# Recognizing a Charged Helical Surface on a Bacterial Antitoxin

A surface that mixes hydrocarbon with charge poses a chemical problem: covering its nonpolar side chains also strips water from the charged groups beside them, which then need new partners. Such a site occurs on an antitoxin Xre/MbcA/ParS-like toxin-binding domain-containing protein from Pseudomonadota, here the target of a 65-residue helical minibinder. Every structure and effect on binding below is a model's presumably reasonable guess, not a measurement.

Target sequence: MQSLNPEDRLQLARMIVNLLDEWGVEPAGQVLLLGLPEETKPRSMARYGRDLPLPEDAEVMERVEHLVGIADALRTTFPRNARMGTLWLNQRNNRFNDRVPLDVMLEDGLAGVIAVRAHLDCAFDWDMSGSKA

Starting binder: MSEEEKEEQKKWYQDIIILLRAMFELGISTKNLAKSLKSRGRSMLEFADWLTEEDRETIRRALSQ

Modelled complex:
């Protein structure tokens, strides 16, 4: 298995920035969600979306993995309807004490991201297994 | 599924394979992502004709976690 080539590294950065843009996350929120270094300026997100690879940092890649996990769960829950997935992330939700799931992710740090992912994974498993418990 | 939808799905999973390689390079557990792939019935991904053998190996390694 070979190391990632430079073009793949750029594609990974473009993919995650594109995803966060689709969700309506402002650049400062994107820095926060990705766990980028504290000094990272929000305007750098335009570079990551274009021609700057993500840092080769375990924490950043773990954050990317959780965000991709949420995205994949949304694509499964709302097949062929990315707009519905984005709406779900941006609507108040009683399973999160009437908080917006995206705000839970932004405000509660990694634990918030994990909680949103866990909810989506639980809902998907429920649907696939039918109604039986 | 339209040709446009098939191409979009391919691009999505190509990006997931890139992510898996990045995780392997950094020694990060792929168990969560592998679990997601298994539970969502992504068996067609393993047999997709657009995969290289290297891509199949990456997927197999992740799924064996």
């Amino acid at each position: 298995m070979q190391s990632l080539n430079p073009e793949d590294r750029l594609q990974l950065a473009r993919m995650i920035v594109n995803l966060l843009d689709e969700w309506g996350v402002e650049p400062a929120g994107q820095v926060l969600l990705l766990g980028l270094p504290e000094e990272t300026k929000p305007r750098s997100m335009a570079r990551y979306g274009r021609d700057l690879p993500l840092p080769e940092d375990a924490e950043v890649m773990e954050r990317v993995e959780h965000l991709v996990g949420i995205a994949d769960a949304l694509r499964t829950t709302f097949p062929r309807n990315a707009r519905m997935g984005t709406l779900w992330l941006n609507q108040r939700n009683n399973r999160f004490n009437d908080r917006v799931p995206l705000d839970v992710m932004l405000e509660d740090g990694l634990a918030g991201v994990i909680a949103v992912r866990a909810h989506l994974d639980c809902a998907f498993d429920w649907d696939m297994s039918g109604s039986k418990a | 599924m339209s040709e446009e939808e098939k191409e979009e799905q391919k691009k999505w999973y190509q990006d997931i394979i890139i992510l898996l390689r990045a995780m392997f390079e950094l020694g990060i557990s792929t168990k969560n992502l592998a679990k997601s792939l298994k539970s969502r019935g992504r068996s067609m991904l393993e047999f997709a004709d657009w995969l290289t053998e290297e891509d199949r190996e990456t997927i197999r390694r992740a799924l064996s976690q």

Each variant is made from the baseline, the best design so far, and its mutations are carried forward only if it scores above that baseline. Residues belong to the binder unless assigned to the target.

## The second helix and the target's acidic side chains

Together, F24L and R40K are predicted to be harmless. Leu24 gives up the contact of Phe24 with target Met1. Arg40 forms salt bridges with target Asp72 and Asp121 and a hydrogen bond to target Thr76. Of these, Lys40 keeps only the bridge to Asp121, while resting against target Thr76 and Phe124. Arginine's wider network therefore seems dispensable.

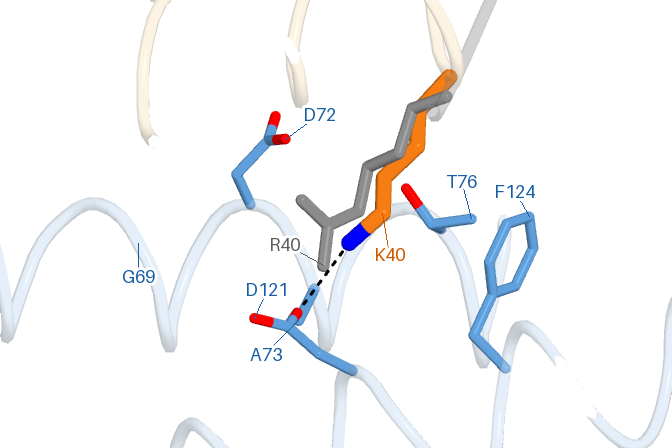
R40K is shown near target Asp72, Thr76, Asp121 and Phe124, with the old side chain gray, the new one orange and the target's residues blue. Dashes in these pictures mark polar contacts in a single prediction; a bond that most other predictions lack is treated as absent in the text.

## The first helix and the adjoining loop

With I16F, predicted affinity decreases sharply. Ile16 lies against target Val68, whereas the phenyl ring also reaches target Asp72, and Ile18 loses touch with target Leu12. The larger side chain may crowd a carboxylate to which it offers no hydrogen bond.

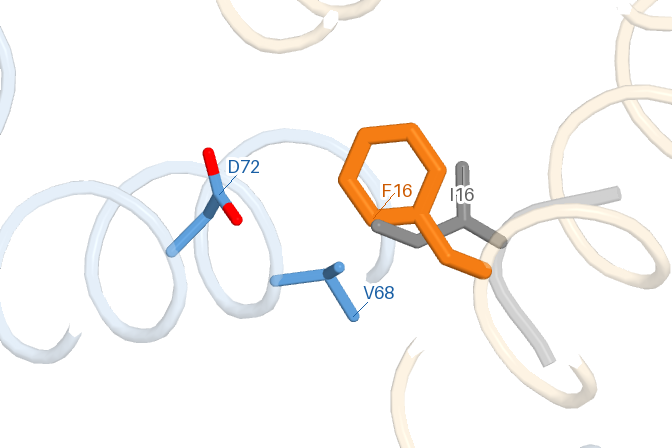
I16F is shown with target Val68 and Asp72.

D15N scores about level with the baseline. Both aspartate and asparagine hydrogen-bond to target Gln11 and touch target Met15, which suggests that the negative charge is unnecessary.

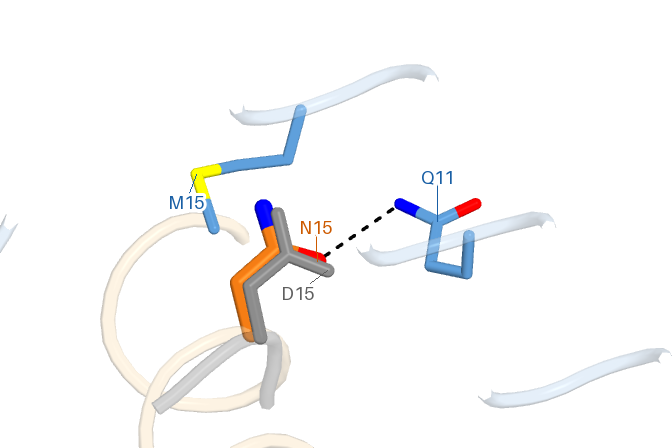
D15N appears beside target Gln11 and Met15.

Combining L26K with L33I leaves computed binding essentially unchanged. Lys26 trades leucine's contact with target Met61 for a salt bridge to target Glu56, perhaps an even exchange. In the loop, Ile33 preserves the hydrogen bond to target Glu65, which is made by the backbone.

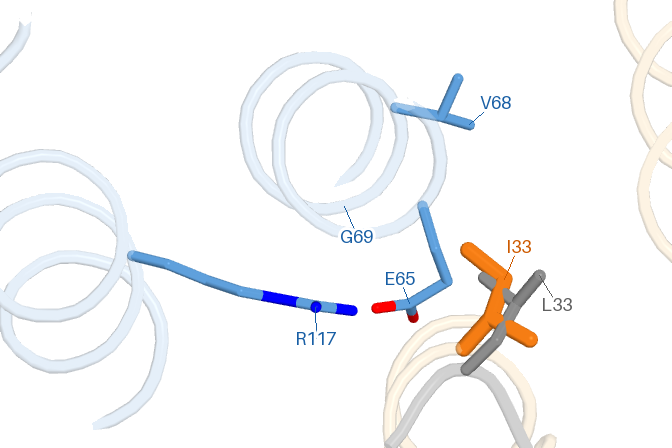
L33I is shown with target Glu65, Val68, Gly69 and Arg117.

W12D is predicted to be very harmful. Trp12 spreads across target Val68, Ala71, Asp72 and Arg75 and hydrogen-bonds to that Asp72. Aspartate holds none of these contacts, and the salt bridge from Glu8 to target Arg75 also disappears. An indole plausibly suits this mixed patch because it combines a broad nonpolar face with a hydrogen-bond donor.

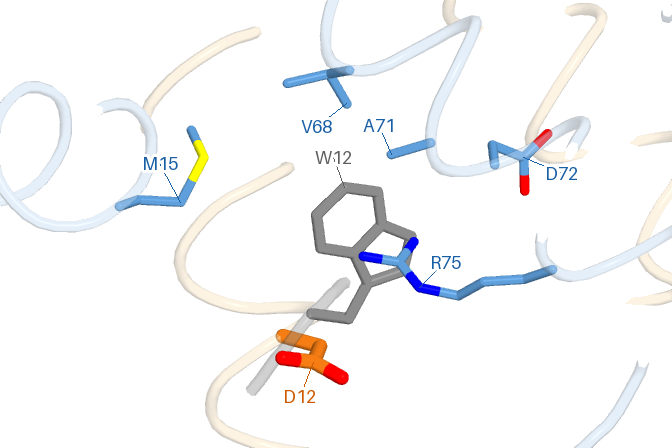
W12D is drawn with target Val68, Ala71, Asp72 and Arg75.

The pair Y13E and Q14K scores above the baseline, and both mutations are carried forward. The hydrogen bond from Tyr13 to target Asp72 is lost, and neither new side chain makes a lasting contact. However, Ser36 now bonds to that aspartate, and Trp12 reaches target Met15. The benefit may be indirect and cannot be assigned to either mutation alone.

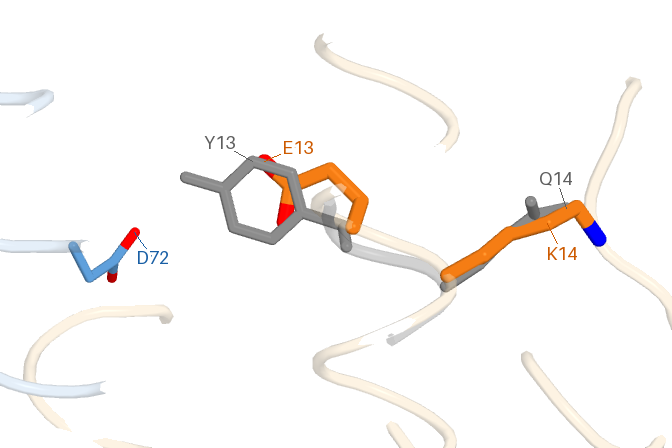
Y13E and Q14K are shown with target Asp72.

## The third helix and the target's amino terminus

Computed binding goes down steeply with E54Q. Glu54 rests against target Gln2, which glutamine only grazes, and several contacts elsewhere vanish, including the bond from Ser36 to target Asp72. The small local change does not readily explain so large an effect.

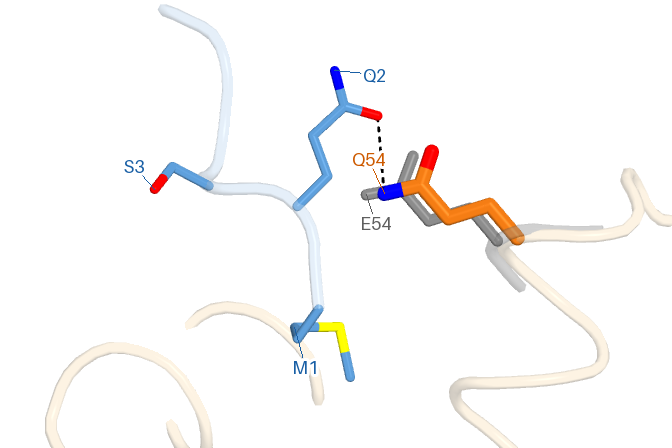
E54Q appears with target Met1, Gln2 and Ser3.

## The loop and its flanking helices

A34S increases predicted affinity and joins the baseline. Ala34 has no persistent partner, while Ser34 touches target Arg117 and takes over from Leu33 the backbone hydrogen bond to target Glu65. Asp15, Leu19 and Leu26 also gain contacts. Because the new bond comes from the backbone, serine may act by reseating the loop.

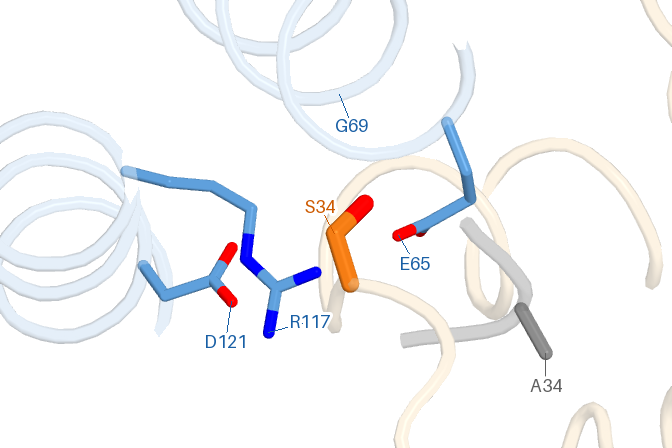
A34S is shown near target Glu65 and Arg117, with the old binder laid onto the new pose.

A variant carrying I16R and L26M scores far below the new baseline. Beforehand, Ile16 only brushes target Val68 and Asp72, and Leu26 lies on target Glu56 and Met61. Afterward, the binder cannot be placed reliably. Poor tolerance of bulk at position 16 would fit both this result and I16F, although Met26 may contribute.

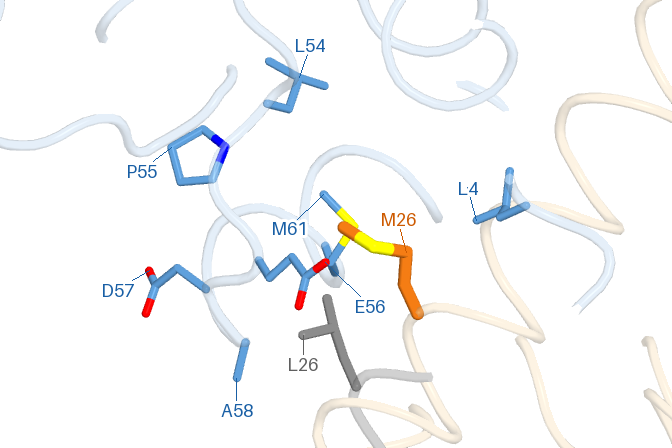
L26M is drawn with target Leu4, Glu56, Ala58 and Met61.

For S36Y, computed binding goes far down. Ser36, on the second helix, sits close enough to hydrogen-bond to target Asp72 and the backbone of target Ala73. The tyrosine variant has no dependable binding geometry. Its hydroxyl projects from a large ring, which probably cannot fit where serine does.

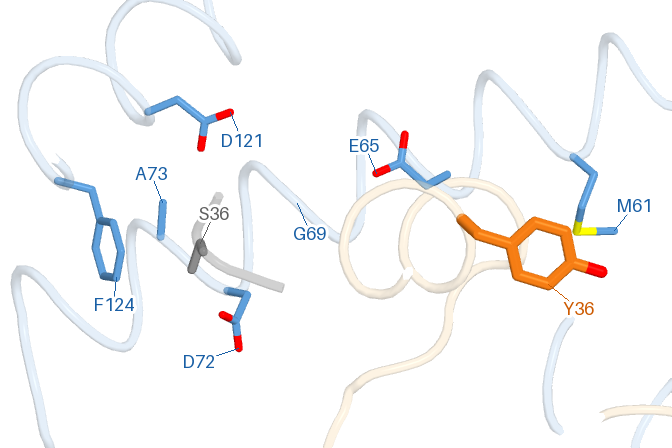
The S36Y variant is laid onto the baseline pose, near target Gly69, Asp72 and Ala73.

K35L with L37R is predicted to be strongly harmful. In the baseline, Lys35 forms a salt bridge with target Asp125 and a backbone hydrogen bond to target Asp121, while Leu37 covers target Glu65, Val68, Gly69 and Asp72. The variant's placement is too uncertain to reveal new contacts. Burying arginine in leucine's place could be costly, but the two mutations are not tested separately.

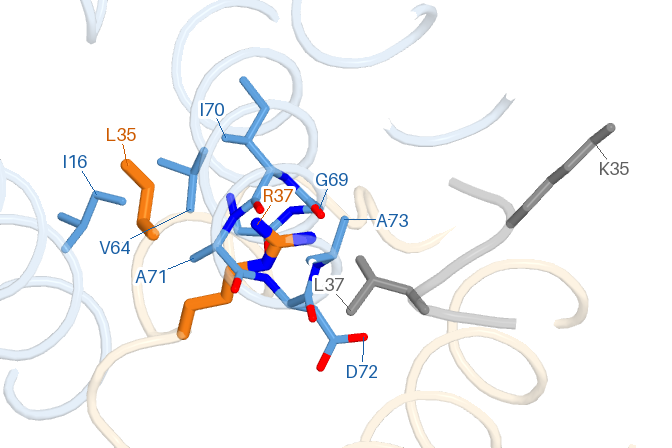
The K35L and L37R variant is overlaid on the baseline pose, with target Val68, Gly69 and Asp72.

When W12H accompanies I18R, predicted affinity decreases greatly. His12 retains none of tryptophan's contacts, and Arg18 loses isoleucine's hold on target Leu4, Asp8, Gln11 and Leu12. The neighboring polar links of Glu8 and Asp15 break too. Replacing two nonpolar side chains with polar ones apparently unseats the first helix, though each mutation's share is unknown.

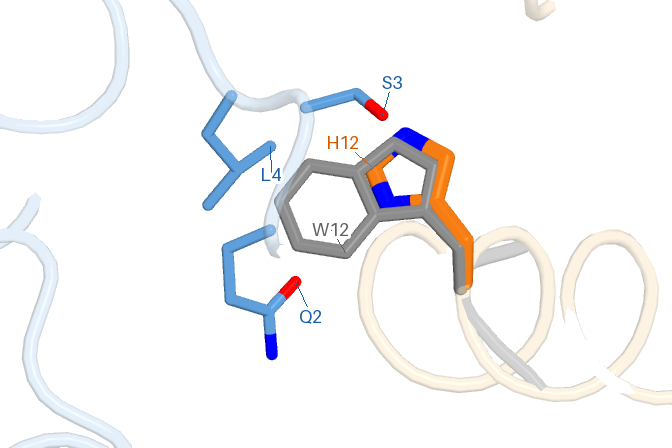
W12H is shown with target Gln2, Ser3 and Leu4, the old binder being laid onto the new pose.

K35P plus G41L scores about the same as the baseline. Proline lacks both a charge and a backbone NH, and it gives up lysine's polar bonds while lying against target Asp121 and Phe124. Position 41 makes no lasting contact in either form. Lys35 thus appears replaceable, which points toward L37R as the likelier cause of the drop with K35L and L37R.

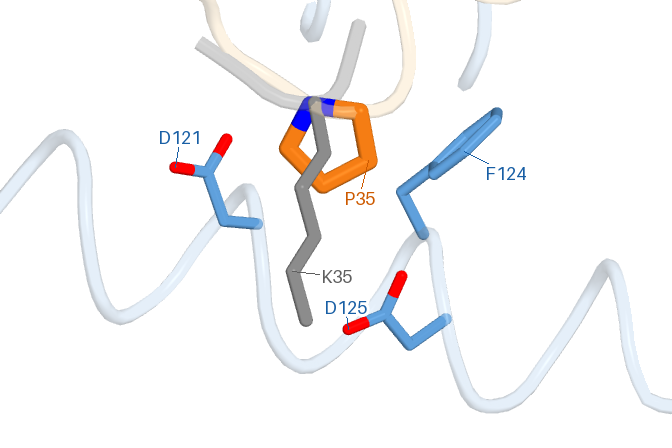
K35P appears beside target Asp121, Phe124 and Asp125.

## The target's central helix and the rim of the site

L19Q combined with E54Q sends computed binding sharply down. Leu19 ordinarily nestles among target Met61, Val64, Glu65 and Val68, and no trustworthy arrangement emerges for the variant. An amide should suit this largely nonpolar patch poorly, but E54Q alone causes a large drop, so the cost of Gln19 remains unknown.

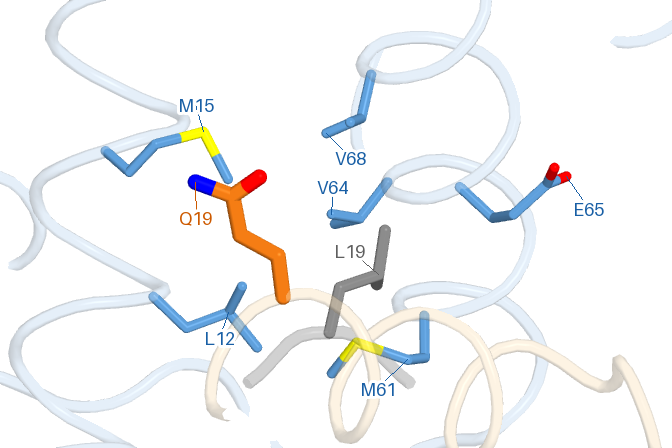
L19Q is shown on the baseline pose, with target Met61, Val64, Glu65 and Val68.

The mutations E25I and E54D together score far below the baseline. The salt bridge from Glu25 to target Arg9 is gone, as is the contact of position 54 with target Gln2. The binder adopts a different pose, with Ile25 against target Ala71 and Asp72 and its backbone bonded to target Arg75. Either glutamate may help to set the original orientation.

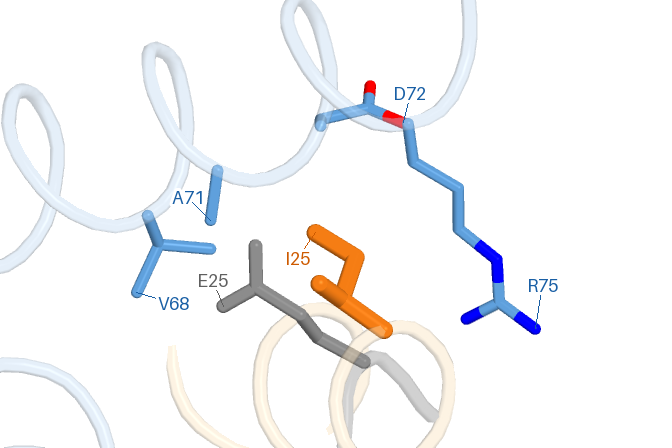
E25I is drawn near target Ala71, Asp72 and Arg75, with the old binder laid onto the new pose.

Predicted affinity decreases with D15E and L37E. Glu15 still touches target Met15 but loses the hydrogen bond to target Gln11. Glu37 gains a salt bridge to target Arg117, yet leaves target Val68 and brings its charge close to target Glu65. Repulsion and lost contacts plausibly outweigh the new ion pair.

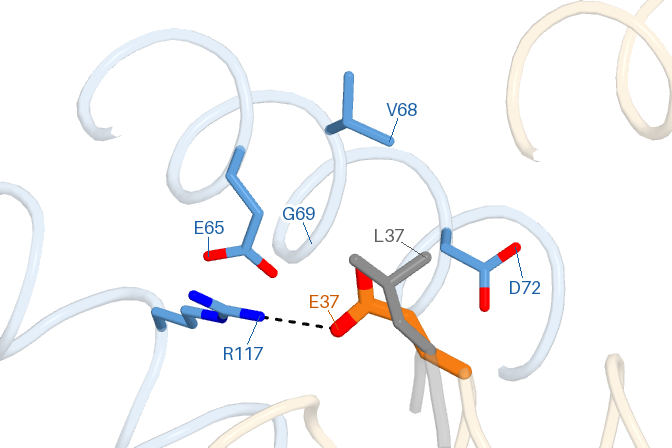
L37E is shown among target Glu65, Val68, Asp72 and Arg117.

W12D paired with E25Q is predicted to be severely harmful. Asp12 again abandons the patch that tryptophan covers, and Gln25 touches target Leu4 instead of pairing with target Arg9. Given its earlier effect, W12D could account for the whole loss, so little can be concluded about Gln25.

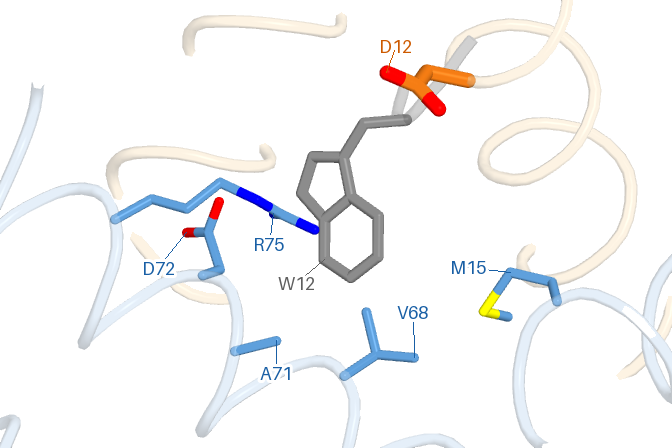
W12D appears with target Met15, Val68, Ala71, Asp72 and Arg75.

## The whole interface

The best design carries Y13E, Q14K and A34S. It scores far above the starting binder, and its interface is predicted with confidence.

Final binder: MSEEEKEEQKKWEKDIIILLRAMFELGISTKNLSKSLKSRGRSMLEFADWLTEEDRETIRRALSQ

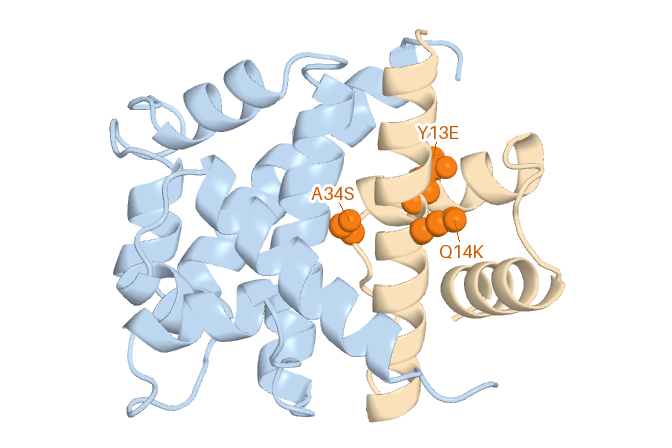
The final complex is shown with the target pale blue, the binder pale orange and the side chains that differ from the start as orange spheres.

The predictions favor a first helix that presents tryptophan at position 12 to the patch around target Val68 and Asp72. Aliphatic residues at 18, 19 and 37 supply further packing, although the evidence for each comes from paired mutations. Small polar side chains suit the loop and second helix, with Ser34 near target Glu65 and Arg117, and Ser36 against target Asp72 and Ala73. At the rim, the predictions favor Glu54, the Glu13 and Lys14 pair and, less certainly, Glu25 opposite target Arg9.

Positions 15, 24, 26, 33, 35, 40 and 41 each accept at least one substitution with little change in computed binding. The changes to avoid are aspartate at 12, bulky side chains at 16 or 36, glutamine at 54 and, probably, a charge of either sign at 37.